The binder in this design run lies along a helix of its target, a DNA-binding transcriptional regulator of the XRE helix-turn-helix family. The covered surface is a strip of leucine, isoleucine and tyrosine side chains, edged with charged ones.

Target sequence: MGNNENERLKLIRKALGYSQLDFAQSIGLTQGGYSDIERGKNGLSGKVKLMLINIHKININYLEKNQGEMFFIETPPDQPEVVNTTSDPNAGSDTKDRMIELLQADIKRLNAERDLYIELLQAKDKTIAALERQLKK

Starting binder: SRLEERIERIIWRIVKAIQRIYRRVSGPKPLTKEQIRALVKAIARYVATGDEAGLRATLRKVFGDAYKDPDGIEMIEALMDLIKELKEAIHAL

At the outset, binder Ile11, Val15 and Val40 cover target Leu116, Tyr117 and Leu120, while binder Lys16 forms a salt bridge with target Glu113. Each variant alters the parent, meaning the best binder so far. All structures and effects on binding described here come from computation, not from the bench.

## Helices 1 and 2

What does Trp12→Arg + Lys16→Arg + Gln19→Met + Val40→Ala do?

Result: Predicted binding is unchanged. Arg12 hydrogen-bonds to target Tyr117 but gives up the tryptophan's contacts with Pro76 and Glu113. Arg16 trades the Glu113 salt bridge for target Pro76 and Pro77, Met19 stays against Glu113, and Ala40 loses target Leu120. Gains and losses may cancel, and the parent stays.

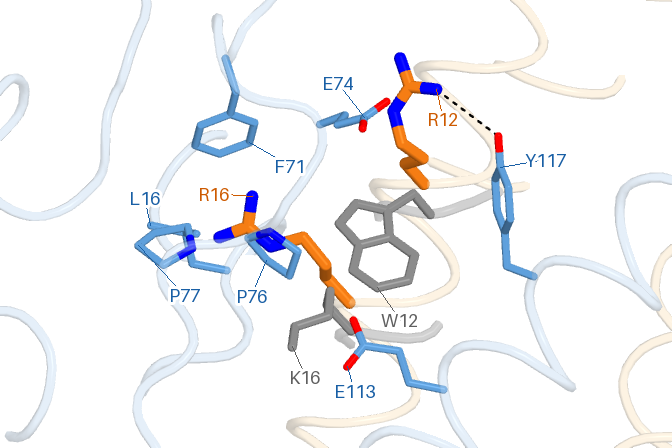
Trp12→Arg and Lys16→Arg near target Glu74, Pro76, Glu113 and Tyr117, with old side chains gray, new ones orange and target residues blue. Only one of the repeated predictions is pictured each time, with dashes for its possible hydrogen bonds; the description keeps to bonds found in a majority of the models.

## Position 48

How does Ala48→Leu fare in helix 2?

Result: It is predicted to stabilize the complex. Alanine only grazes target Thr127, whereas leucine rests against both Thr127 and Leu131, probably burying more nonpolar surface. This variant becomes the parent.

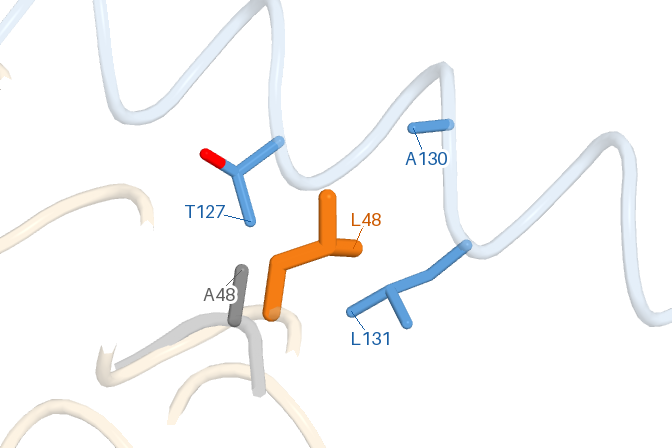
Ala48→Leu with target Thr127, Ala130 and Leu131.

## Helices 1, 2 and 4

What follows from Gln19→Met + Arg20→Phe + Ala44→Gly + Ala78→Ile?

Result: Predicted affinity rises sharply, and the binder settles into a different position. Arg20 had hydrogen-bonded to the backbone of target Ala15; Phe20 instead nestles among target Gly46, Lys49, Leu50, Ile53 and Ile60. Ile78 reaches target Leu50 and Met51, where alanine had no lasting partner.

Met19 replaces a hydrogen bond to target Arg109's backbone with packing and stays beside Glu113, while Gly44 only brushes target Thr127. Covering a second hydrophobic patch is a plausible explanation, but this variant cannot divide the credit. All four replacements carry forward.

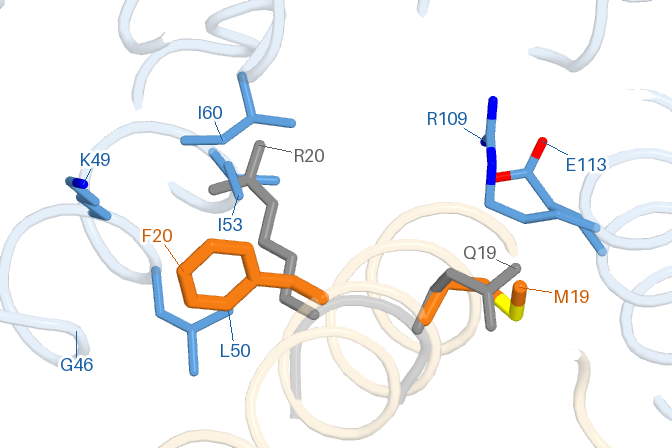
Arg20→Phe and Gln19→Met near target Leu50, Ile53, Ile60, Arg109 and Glu113, with the old binder laid onto the new pose.

## Position 78

What happens with Ile78→Met in helix 4?

Result: Predicted binding is reduced. Methionine keeps target Leu50 and Met51 and adds Lys47, but binder Trp12 and Arg13 lose hydrogen bonds to the target's Ile73 backbone and Asn54, respectively. Branched, stiffer isoleucine may seat the binder better, and it stays.

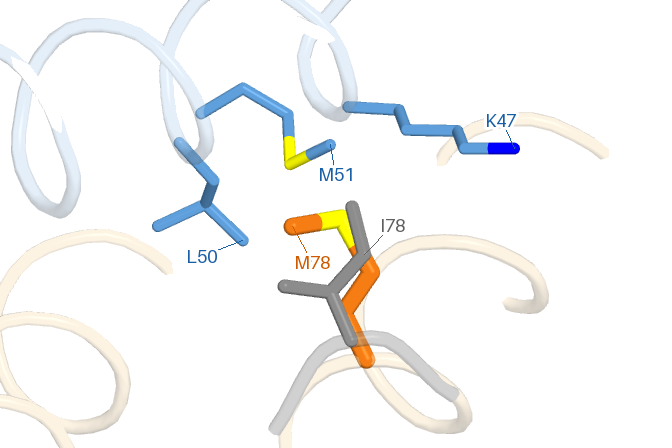
Ile78→Met with target Lys47, Leu50 and Met51.

## Position 33

Does Lys33→Arg in helix 2 make a difference?

Result: Predicted affinity holds steady. Lysine's salt bridge to target Asp115 gives way to glancing contact with Asp115 and Glu119, suggesting that this ion pair contributes little. The parent keeps lysine.

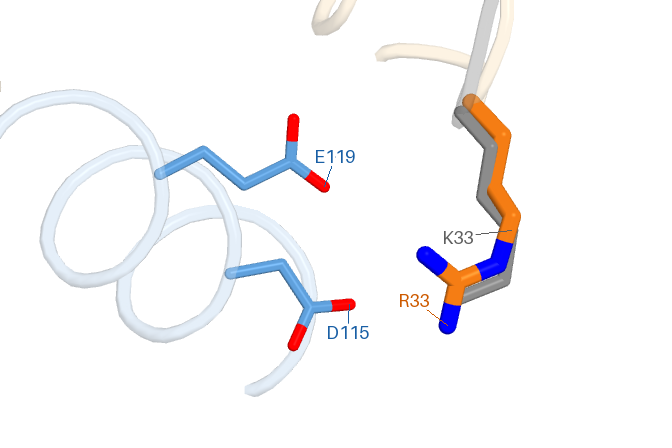
Lys33→Arg with target Asp115 and Glu119.

## Position 48 again

What is the effect of Leu48→Val?

Result: Predicted binding is about the same. Valine retains target Thr127 but falls short of Ala130 and Leu131. Leucine's earlier advantage over alanine may therefore owe more to covering Thr127 than to its longer reach. Leu48 remains.

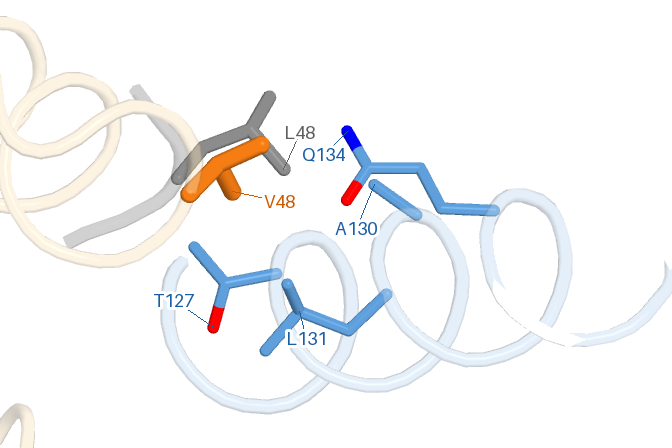
Leu48→Val with target Thr127, Ala130, Leu131 and Gln134.

## Position 56

What does the charge reversal Arg56→Glu do in helix 3?

Result: It leaves predicted binding unchanged. Neither side chain makes lasting contact with the target, which probably explains the indifference. The parent stands.

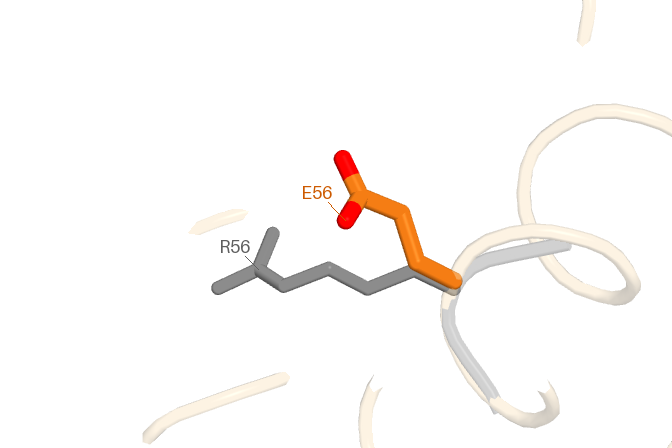
Arg56→Glu, with no target residue close enough to draw.

## Position 16

How does the complex respond to Lys16→Tyr in helix 1?

Result: The replacement is predicted to diminish binding. Tyrosine keeps contact with target Phe72 and adds Ile53, but has no positive charge to pair with Glu113. Binder Trp12 also loses its hydrogen bond to the target backbone. The extra packing apparently fails to compensate, so lysine stays.

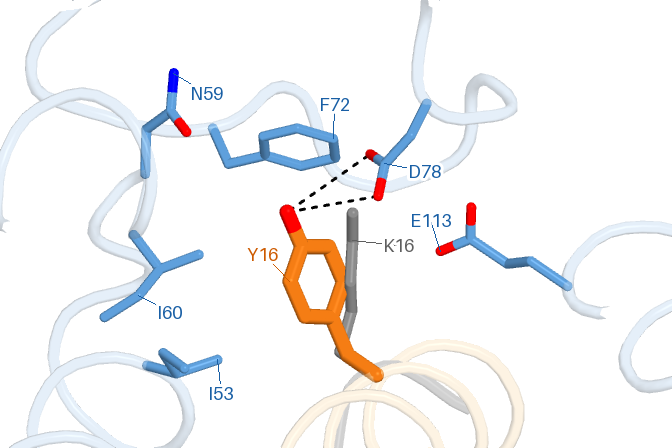
Lys16→Tyr with target Ile53, Phe72 and Glu113.

## Position 16 again

And what about Lys16→Glu?

Result: Predicted affinity falls steeply. The binder moves, and Glu16 pairs with target Lys96 instead of meeting Phe72 and Glu113. Binder Ile11 leaves target Tyr117 and Leu120 for Leu103 and Gln104. Repulsion from Glu113 may be what disfavors the parent's arrangement. The variant is dropped.

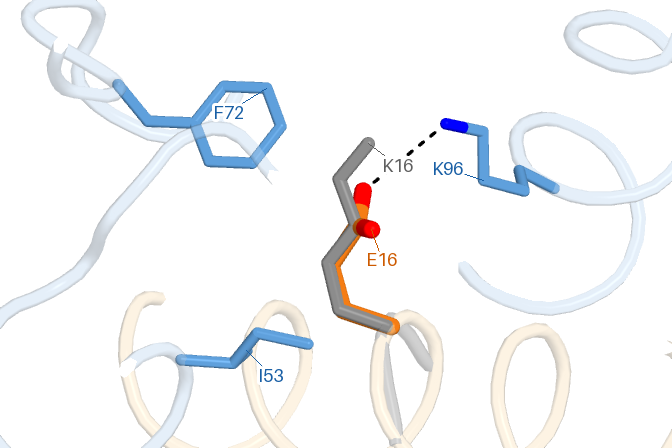
Lys16→Glu with target Ile53, Phe72 and Lys96, the old binder laid onto the new pose.

## Position 74

What comes of Glu74→Lys in helix 4 of the binder?

Result: This is predicted to destabilize the complex. Both side chains lie against target Lys47, so the contacts alone show no difference. The likely cause is electrostatic, with one positive charge now beside another. Glutamate is retained.

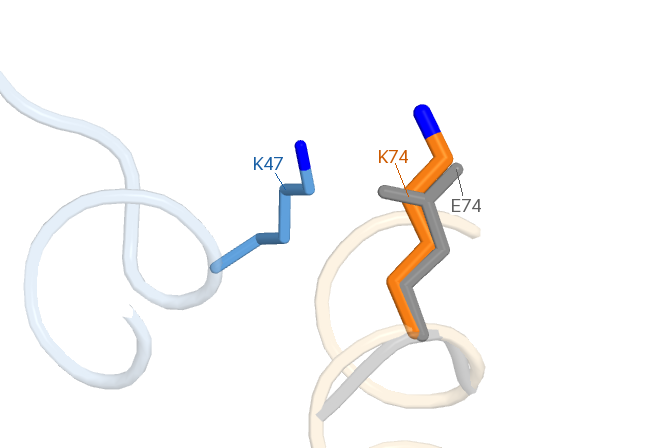
Binder Glu74→Lys with target Lys47.

## Position 31

Does Leu31→Val, in the loop after helix 1, matter?

Result: Predicted binding is essentially unchanged. Leucine only skims target Ala112 and Leu116, and valine skims Ala112 alone, so there seems to be little to lose. The parent is kept.

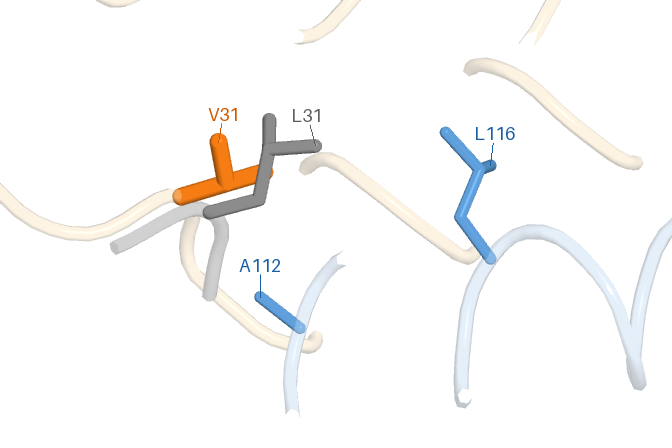
Leu31→Val with target Ala112 and Leu116.

## Position 20

What happens when Phe20→Arg restores the starting residue?

Result: Predicted affinity falls. Arginine finds no stable partner, the packing around target Leu50, Ile53 and Ile60 disappears, and the binder repositions. Binder Arg9 also loses its salt bridge to target Glu74. This single replacement shows that Phe20 contributes in its own right, probably because a nonpolar ring suits the patch better than a charge. Phenylalanine stays.

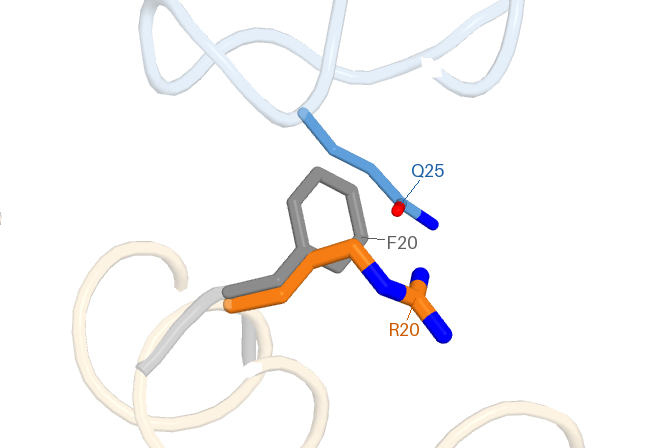
Phe20→Arg with target Gln25, the old binder laid onto the new pose.

## Helix 1, the loop and helix 4

How does Lys16→Arg + Leu31→Phe + Asp71→Gly + Leu82→Val fare?

Result: Predicted binding is greatly reduced. Arg16 touches target Ile53 and Phe72 but makes no salt bridge to Glu113. Gly71 gives up aspartate's hydrogen bonds to the backbone of target Gly46 and Lys47. Val82 hardly reaches target Asn54, which leucine rested against, while Phe31 makes firmer contact with target Ala112. The lost polar bonds are plausible causes, but no one replacement can be blamed. None is kept.

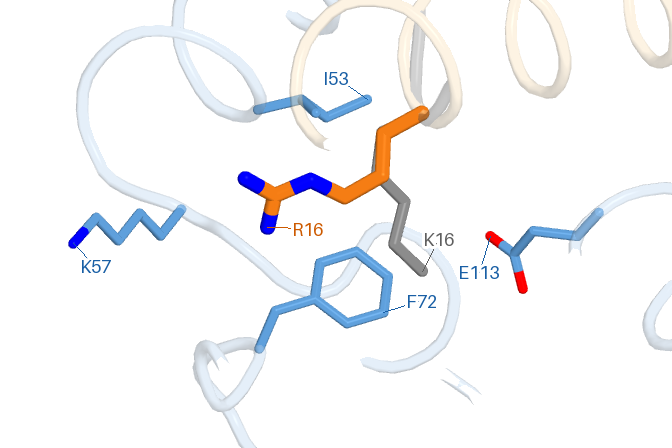
Lys16→Arg with target Ile53, Lys57, Phe72 and Glu113.

## Position 44

What does Gly44→Arg do in helix 2?

Result: Predicted affinity stays level. Where glycine only brushed target Thr127, arginine hydrogen-bonds to it and leans on Ala123. The cost of ordering a long side chain may offset these contacts. Glycine remains.

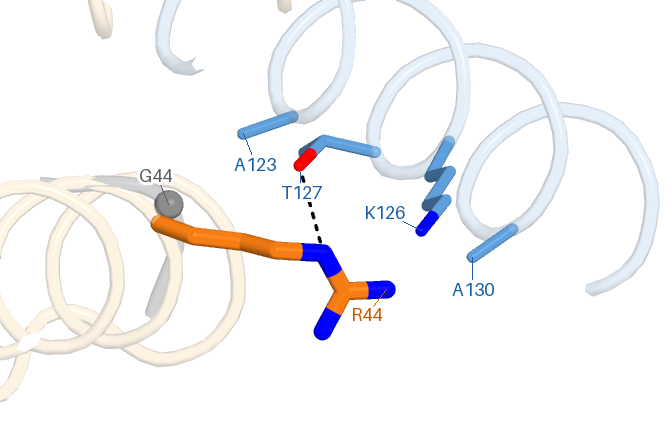
Gly44→Arg with target Ala123, Lys126, Thr127 and Ala130.

## Position 30

What is the effect of Pro30→Ser in the loop?

Result: No appreciable change in binding is predicted. Serine keeps proline's contact with target Lys108 and adds a hydrogen bond to the Arg109 backbone, which may simply replace a bond to water. The parent keeps proline.

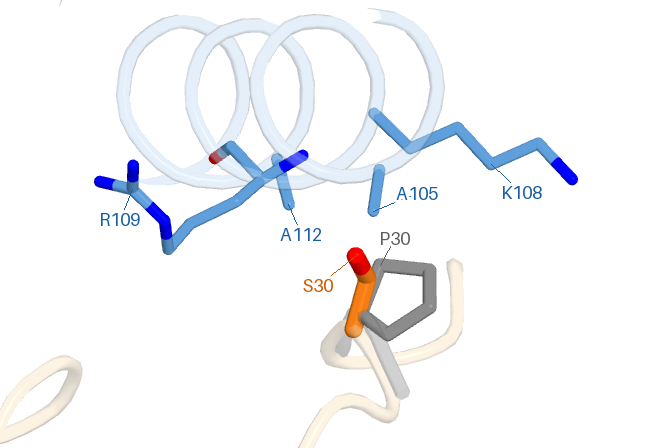
Pro30→Ser with target Ala105, Lys108, Arg109 and Ala112.

## Position 19

How does Met19→Phe play out in helix 1?

Result: Predicted binding is unchanged. The ring keeps target Glu113 and exchanges Arg109 for Ala112 and Leu116, but binder Ile36 loses those same residues. Coverage seems to be redistributed without growing, and methionine stays.

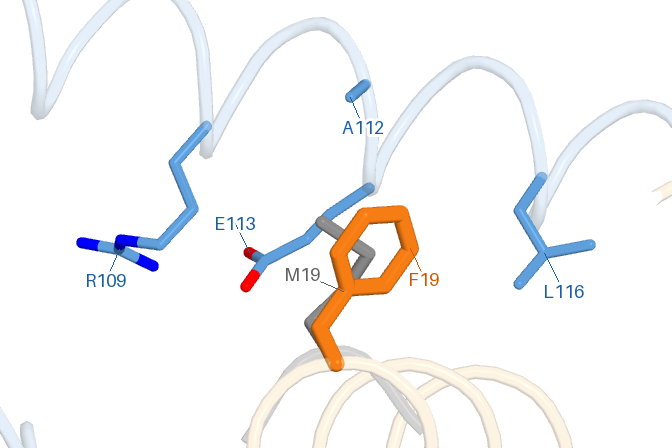
Met19→Phe with target Arg109, Ala112, Glu113 and Leu116.

## What this target wants

The best design is the third variant, which differs from the start by Gln19→Met + Arg20→Phe + Ala44→Gly + Ala48→Leu + Ala78→Ile. Its modelled interface is confident, and its predicted binding is greatly improved.

Final binder: SRLEERIERIIWRIVKAIMFIYRRVSGPKPLTKEQIRALVKAIGRYVLTGDEAGLRATLRKVFGDAYKDPDGIEMIEILMDLIKELKEAIHAL

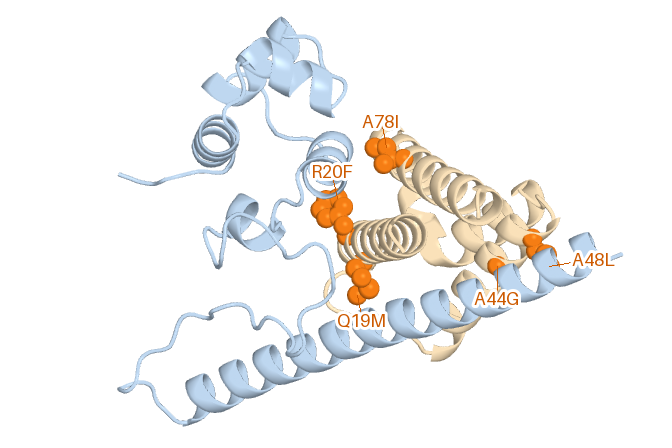
The whole final complex, with the target pale blue, the binder pale orange and side chains that differ from the start as orange spheres.

The predictions favor a binder that covers two hydrophobic surfaces. Along the target helix bearing Leu116, Tyr117 and Leu120, the contacts come from binder Ile11, Trp12, Val15, Ile36 and Val40, although none was tested alone. Further along, leucine or valine at binder position 48 covers target Thr127. On the patch around target Leu50, phenylalanine is preferred to arginine at binder position 20, and isoleucine to methionine at 78.

Around these surfaces, the predictions favor binder Lys16 opposite target Glu113, and binder Glu74 beside target Lys47. Asp71 and Leu82 are prudent to keep in the binder, though the evidence comes only from a combined variant. Binder positions 19, 30, 31, 33, 44 and 56 tolerate the single replacements tried.

The choices to avoid, by these predictions, are glutamate or tyrosine at binder position 16, arginine at 20, lysine at 74 and methionine at 78. An extra hydrogen bond at the rim, as at positions 30 and 44, brings no predicted gain.